Q: What chemical problem does this site on an MGMT family protein from Glycomycetaceae pose for a nanobody?

A: Its helices and loops are rich in glutamate and aspartate, mixed with basic residues and small hydrophobic patches. A binder must cover that surface while replacing the water its charges lose. All structures and binding effects here are model predictions, with no experiment behind them.

Q: The target sequence is: MQEHEWSEQVEEVLNRLPEGTWTSYGELAELVGTGPRQVARFLAQGYGVANAFRVLRSNGTVSDGFRWSNPTYPDVHDALRCAGIRLSTNRVADSAQRLDAEELRELLKPDFEAHS

The starting nanobody, numbered sequentially along its chain, is: EVQLVESGGGLVQAGGSLRLSCAASGSTFRRLLMRWYRQAPGKQRELVASITSSGSTKYVDSVKGRFTISRDNAENTLYLQMNSLKPEDTAVYYCWDYPSGSSTGSYWGQGTQVTVSS

Folding the sequences together gives this model.
């Protein structure tokens, strides 16, 4: 899948993330058929992708390379809590709230089921 | 306007079994991603099991081999078969649903109490 096509799928799935859920770079990469570093690079480019802050390392921590597209935004851990994501005292997101690639694919299915 | 109603909870002795149901209302509604969660008193809500529209399942380690998530698309119902119940399974069990044909995202049920006595 060309970068343009998979990046649109990443944007769409992140736009549809249910409240209180997060995912990882690896799960997004598996979903769209690319590598985790390519997903991280795309998200870091500062295009203002919705819910990009809810993409974490697989262990539930914020990536060291994470940067807001707008530097006036709040601390990312506060933003995660406002999105309904539970964090431990060590700032680790609750694994019960993580969606894997198979679950993420469900979010890409159309809202309308024409005659199905 | 999805409404989820859990049923099948109750009091059971350790080692016993219960089957939980979660029925959804909605005439054109197709359930895509469904999960069971549980919340014990004073604890955070935790994932129990997940099932996709294709039937792919996953479970938290503490219930694997004892609990089975399943779905009946004809009856528009999600199930959780709970066997070999332990007192630590005592919790309110919630269904959670991400349906097709809705732009509003996901839905929660009201919960059903499961109490496992020793």
């Amino acid at each position: 899948m060309q970068e343009h096509e998979w990046s649109e799928q990443v944007e769409e799935v992140l736009n549809r993330l249910p409240e209180g859920t997060w995912t990882s770079y690896g799960e997004l990469a598996e979903l769209v058929g690319t590598g985790p570093r390519q997903v991280a690079r795309f998200l870091a480019q500062g295009y203002g992708v919705a819910n990009a802050f809810r993409v974490l390392r697989s262990n539930g921590t914020v990536s060291d390379g994470f940067r807001w597209s707008n530097p006036t935004y709040p601390d990312v851990h506060d933003a995660l809590r406002c999105a309904g994501i539970r964090l431990s005292t060590n700032r680790v997101a609750d694994s019960a709230q993580r969606l894997d690639a198979e679950e993420l694919r469900e979010l890409l299915k159309p809202d309308f089921e024409a005659h199905s | 306007e999805v409404q989820l109603v859990e049923s099948g909870g109750g009091l059971v002795q350790a080692g016993g079994s219960l089957r939980l149901s979660c029925a959804a209302s909605g005439s054109t509604f197709r359930r895509l991603l469904m999960r069971w969660y549980r919340q014990a008193p004073g604890k955070q809500r935790e994932l129990v099991a997940s099932i996709t529209s294709s039937g792919s399942t996953k479970y938290v380690d503490s219930v694997k081999g004892r609990f089975t998530i399943s779905r009946d698309n004809a009856e528009n119902t999600l199930y959780l078969q709970m066997n070999s119940l332990k007192p630590e399974d005592t919790a309110v069990y919630y269904c959670w649903d991400y349906p097709s044909g809705s732009s509003t995202g996901s839905y929660w049920g009201q919960g059903t109490q499961v109490t496992v006595s020793s």

Binder Y98 in CDR3 rests on target P18 and L107, while G101 grazes target D111 and F112. Is Y98D with G101Y likely to make the binder stickier?

A: No, likely far less sticky, with no reliable pose. Trading a ring for a charge beside hydrophobic residues could be costly, as could crowding the glycine's space.

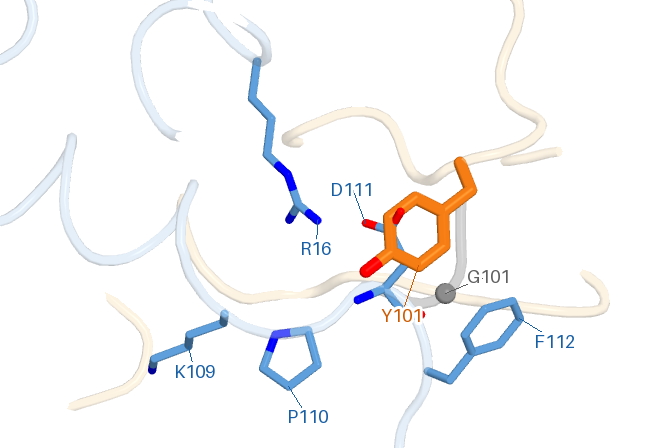
G101Y near target R16, D111 and F112, with the old side chain gray, the new one orange and target residues blue. The close-ups each come from a single predicted structure, whose polar contacts are dashed; only those that persist from model to model count as bonds in the text.

Q: Binder T52 in CDR2 lies against target E106. True or false: T52D would boost affinity.

A: False; predicted affinity falls sharply, and no convincing complex forms. The aspartate is probably repelled by the nearby glutamates.

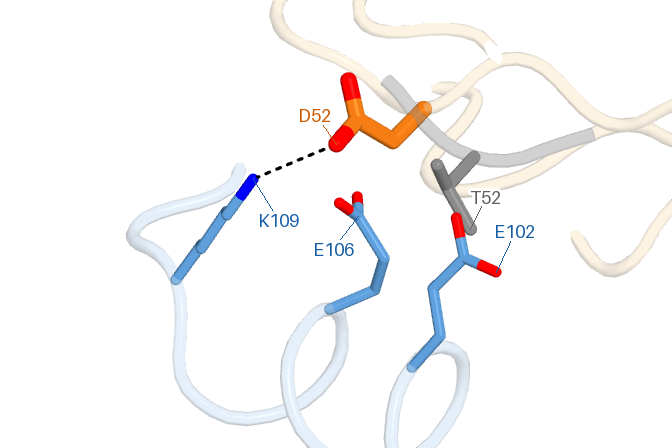
T52D beside target E102, E106 and K109.

Q: Binder L33 in CDR1 packs against target E103 and E106. Would the L33I mutant lose grip?

A: No, its predicted grip tightens, making it the best design so far. Isoleucine touches the same glutamates, but CDR2 adjusts: binder S54 gains a hydrogen bond to target E106 as S53 loses its backbone bond there. Branching nearer the backbone may fit this spot better.

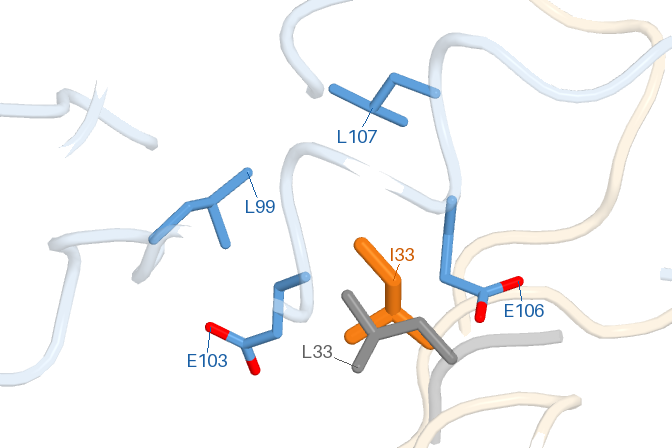
L33I among target L99, E103, E106 and L107.

Q: Binder I33 now covers those glutamates, and G101's backbone bonds to target D111. Is I33L with G101R likely to be stickier?

A: No, likely less sticky. The arginine forms a salt bridge with target E12 but sits close to the like charge of target R16. That repulsion, the return to leucine, or both may outweigh the new contacts.

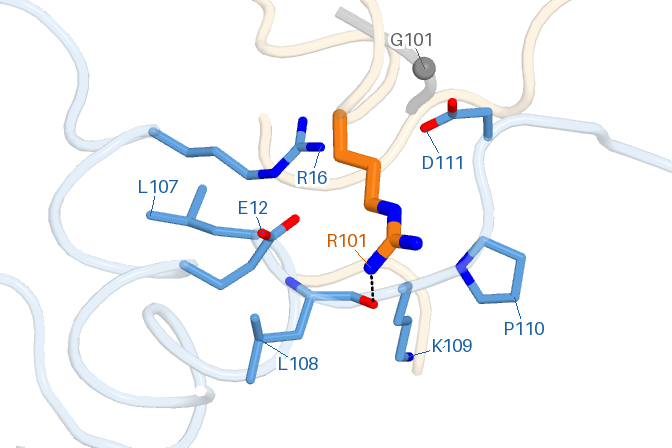
G101R near target E12, R16, L108 and D111.

Q: Binder L32 brushes target R16 and E106, next to I33 on the glutamates. True or false: L32Y with I33S would boost affinity.

A: False; computed affinity drops steeply, leaving no dependable pose. Serine plausibly removes needed packing, though the tyrosine may contribute.

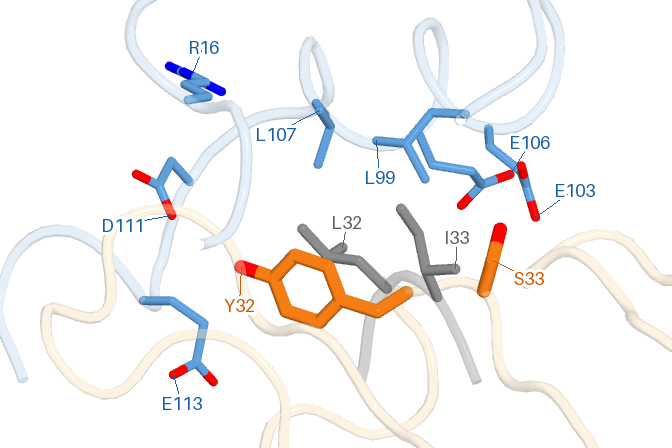
L32Y and I33S near target R16, E103, E106 and L107.

Q: Binder R35 forms a salt bridge with target E103 and bonds to the backbone of target A96 and R98. Binder S54 bonds to target E106. Would R35P with S54N lose grip?

A: Yes, the modelled grip loosens greatly, and the pose becomes uncertain. Proline can replace none of arginine's bonds and may distort the strand, although S54N could share the blame.

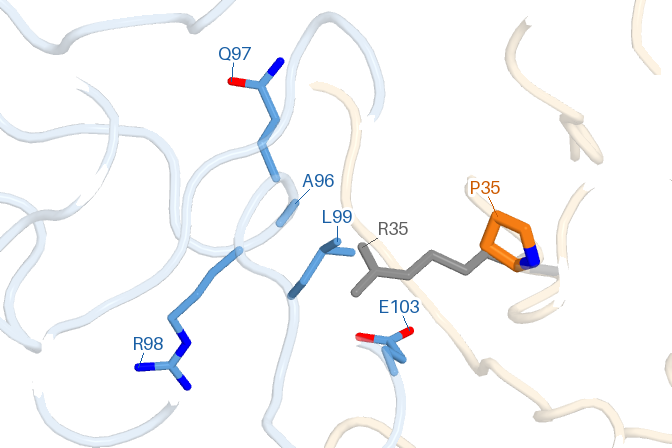
R35P opposite target A96, R98 and E103.

Q: In CDR3, binder W96 lies on target P18, and S106 skims target P18 and E19. Is W96Y with S106F likely to be stickier?

A: No, likely much less sticky, with no trustworthy placement. A smaller ring may cover the proline poorly, or phenylalanine may crowd the loop.

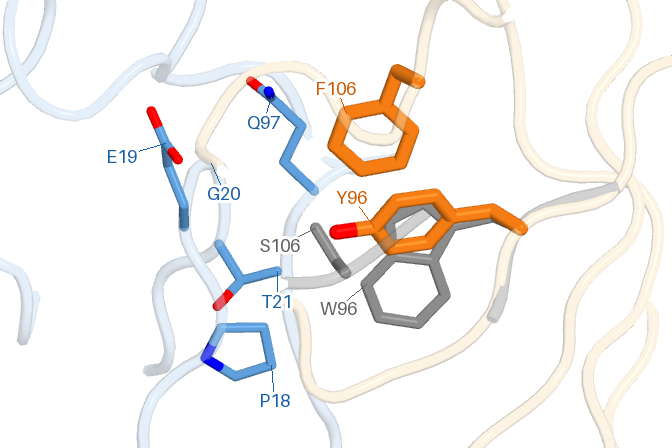
W96Y and S106F around target P18, E19 and T21.

Q: Binder L32 lightly touches target R16 and E106, and G101 bonds to target D111. True or false: L32Y with G101N would boost affinity.

A: False; predicted affinity goes down. Tyrosine adds hydrogen bonds to target D111 and the P110 backbone, but asparagine loses the glycine's bond. Since a pose survives with L32Y here, I33S looks the likelier cause of the earlier collapse.

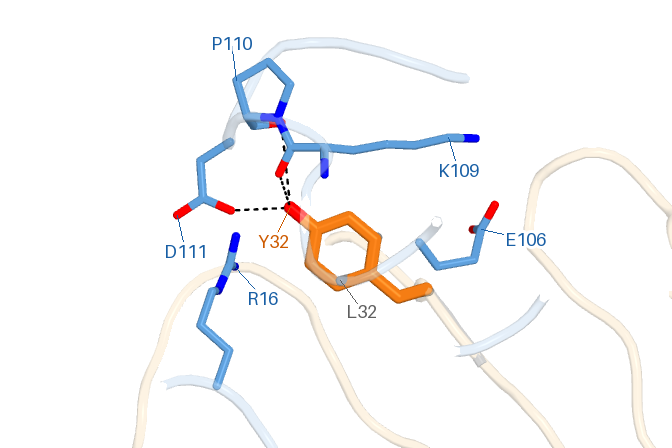
L32Y beside target E106, P110 and D111.

Q: Binder G101 has that backbone bond, and T104 grazes target E19. Would G101L with T104V lose grip?

A: Yes, its grip is expected to loosen. Leucine packs against target R16, L107 and D111 without the bond, and valine makes no lasting contact. The added hydrophobic surface apparently fails to compensate.

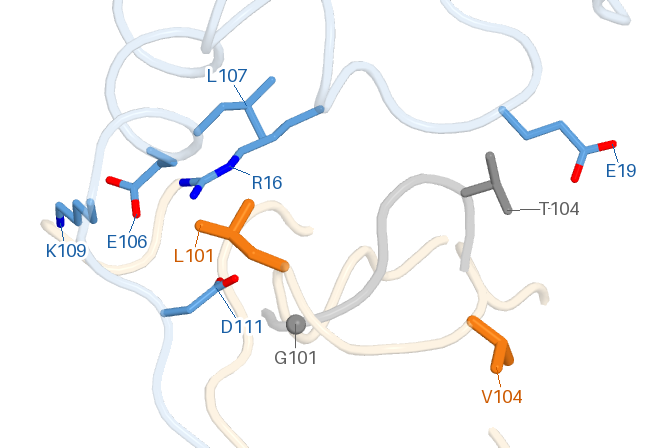
G101L and T104V near target R16, E19, L107 and D111.

Q: Binder T52 packs against target E103 and E106. Binder Y98 covers target P18 and L107 and now bonds to the R16 backbone. Is T52N with Y98F likely to be stickier?

A: No, likely far less sticky, and no clear pose emerges. Asparagine lacks threonine's branched shape and phenylalanine lacks tyrosine's hydroxyl; either could matter.

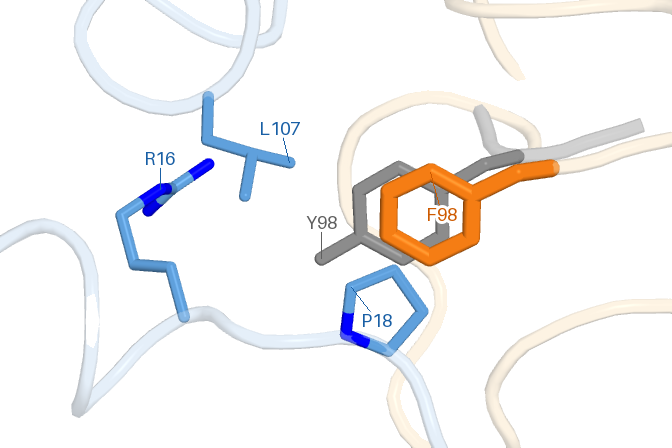
Y98F near target R16, P18 and L107.

Q: Binder S54 hydrogen-bonds to target E106. True or false: S54W would boost affinity.

A: False; modelled affinity plunges, with no credible complex. Other mutants lose this bond and keep their pose, so tryptophan's bulk in the CDR2 turn is the likelier problem.

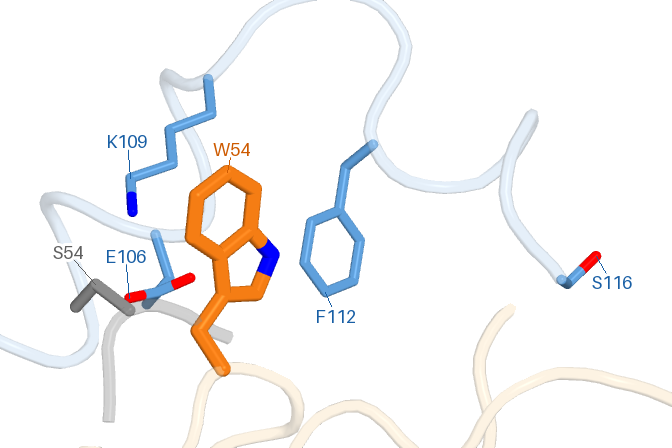
S54W near target E106, K109 and F112.

Q: Binder L32 makes glancing contact with target R16 and E106, while S56 touches and bonds to target E102. Would L32Q with S56H lose grip?

A: Yes, the predicted grip loosens. Glutamine only grazes target E106, and histidine touches target E102 without bonding. Binder Y37 also loses its bond to the target A96 backbone, so weaker polar anchoring may be responsible.

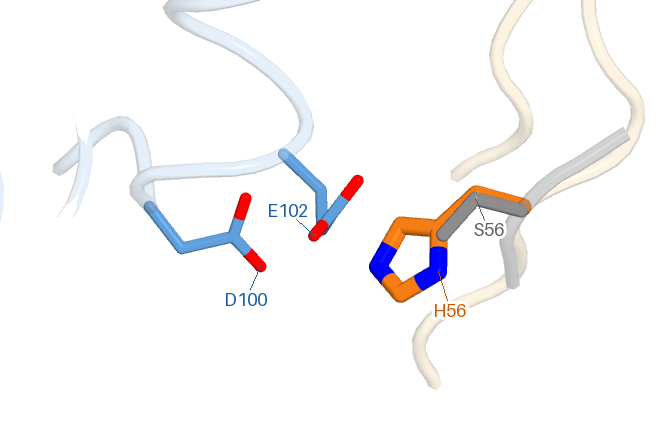
S56H beside target D100 and E102.

Q: Binder Y98 contacts target R16, P18 and L107, while G105 has no stable partner. Is Y98H with G105E likely to be stickier?

A: Yes, likely stickier, and both mutations join I33 in the best design so far. Histidine keeps only the contact with target P18, and glutamate just reaches target E19. However, binder S100 and S102 gain hydrogen bonds to target D111. CDR3 may settle more favorably, though neither mutation can be credited alone.

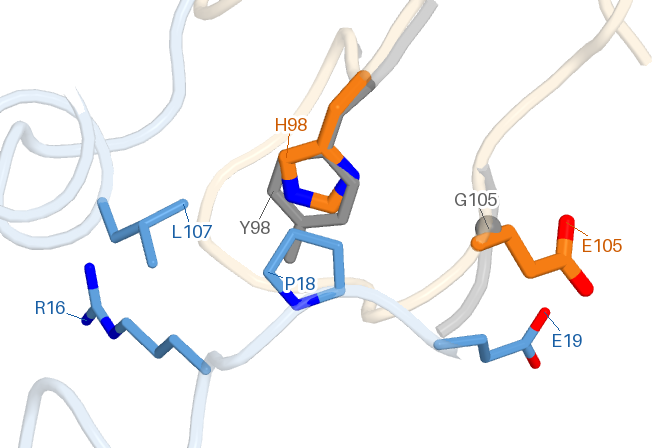
Y98H and G105E near target R16, P18, E19 and L107.

Q: Binder T28 in CDR1 brushes target E113, and G101 still bonds to target D111. True or false: T28L with G101D would boost affinity.

A: False; computed affinity stays about level, so neither is kept. Leucine finds no steady partner, while residue 101 switches its backbone bond to target R16. Gains and losses seem to cancel.

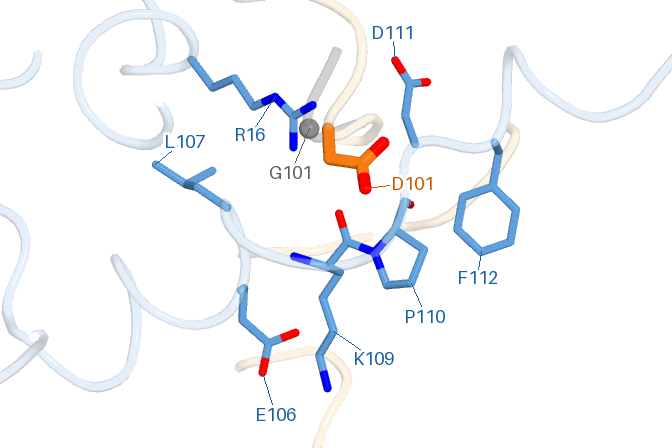
G101D near target R16, K109 and D111.

Q: Binder T52 rests on target E103 and E106, and W96 on target P18. Would T52Y with W96R lose grip?

A: Yes, its predicted grip loosens drastically, leaving no settled pose. Tyrosine may be too large for the space, and arginine may be a poor cover for proline.

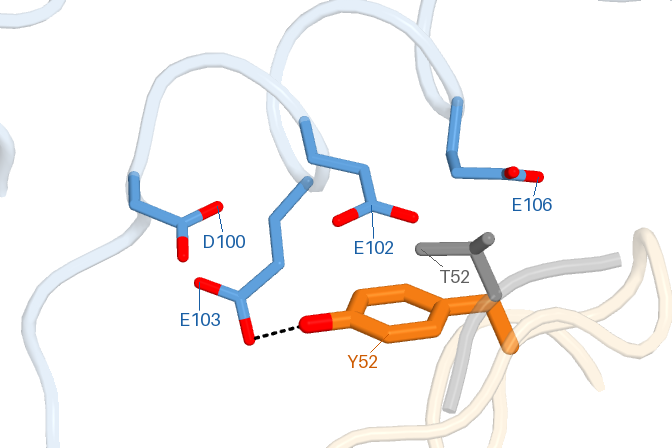
T52Y near target E102, E103 and E106.

Q: Binder S50 in CDR2 bonds to target E103, beside T52 on target E103 and E106. Is S50T with T52I likely to be stickier?

A: Yes, likely stickier, and the pair enters the best design so far. Binder T50 packs on target E103 in place of the bond, I52 packs on target E106, and K58 shifts a salt bridge from target E103 to E102. Glutamate has a nonpolar stem, which compact branched side chains may cover well. Isoleucine also keeps threonine's branching, unlike aspartate, asparagine or tyrosine.

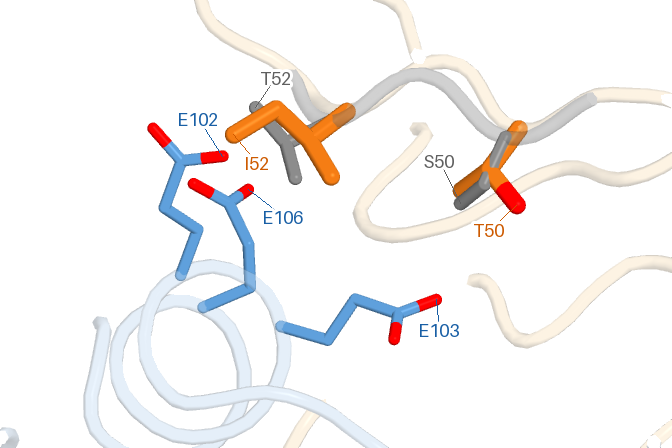
S50T and T52I against target E102, E103 and E106.

Q: Binder F29 in CDR1 has no regular target contact, and S106 skims target P18 and E19. True or false: F29Y with S106N would boost affinity.

A: False; predicted affinity is essentially unchanged, and the pair is dropped. Tyrosine grazes target F112 and E113, and asparagine bonds to the target E19 backbone. Such edge contacts may gain little over contact with water.

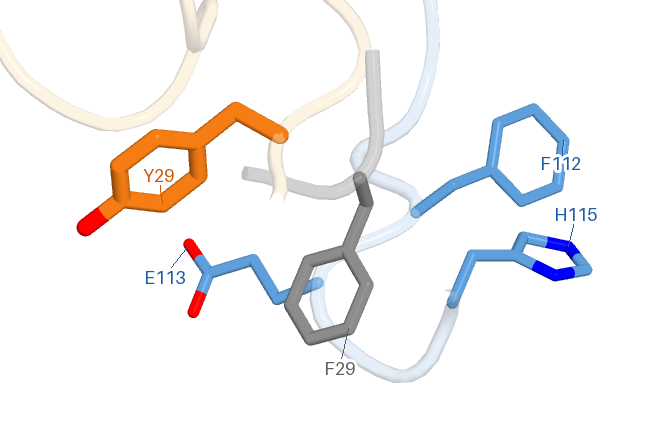
F29Y near target F112, E113 and H115.

Q: Which design is best overall?

A: The one carrying L33I, S50T, T52I, Y98H and G105E. It is predicted to bind far better than the start, with a confidently modelled interface.

Its sequence is: EVQLVESGGGLVQAGGSLRLSCAASGSTFRRLIMRWYRQAPGKQRELVATIISSGSTKYVDSVKGRFTISRDNAENTLYLQMNSLKPEDTAVYYCWDHPSGSSTESYWGQGTQVTVSS

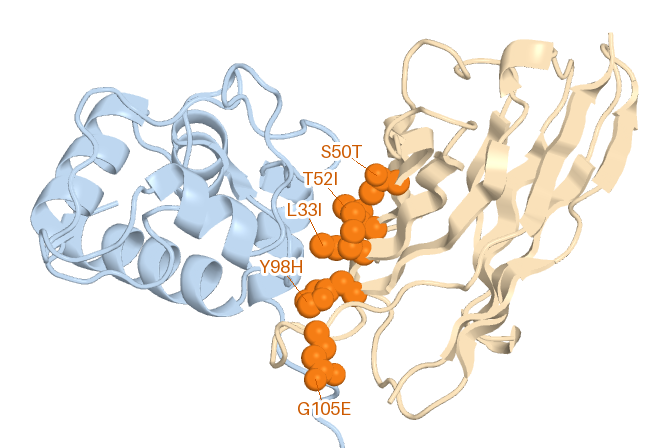
The final complex, with the target pale blue, the binder pale orange and the changed side chains as orange spheres.

Q: What does this target want from a binder?

A: The predictions favor compact, branched side chains at binder positions 33, 50 and 52, packed against target E103 and E106. Positive and polar partners surround them: binder R35 pairs with target E103, K58 with target D100 and E102, and S53 bonds to target E106 and K109. Binder R35 and Y37 also hold the target backbone at A96.

In CDR3, they favor rings on target P18, supplied by binder W96 and H98, and small hydrogen-bonding residues at binder 100 and 102 facing target D111. No mutant replacing binder G101 improves on its parent.

The clearest things to avoid are a negative charge at binder 52 and tryptophan's bulk at 54. Replacing binder R35 or W96, or shrinking I33, also looks risky, though that evidence comes from paired mutations. Extra contacts alone do not reliably improve predicted binding; a close fit against the target's acidic helix appears to matter more.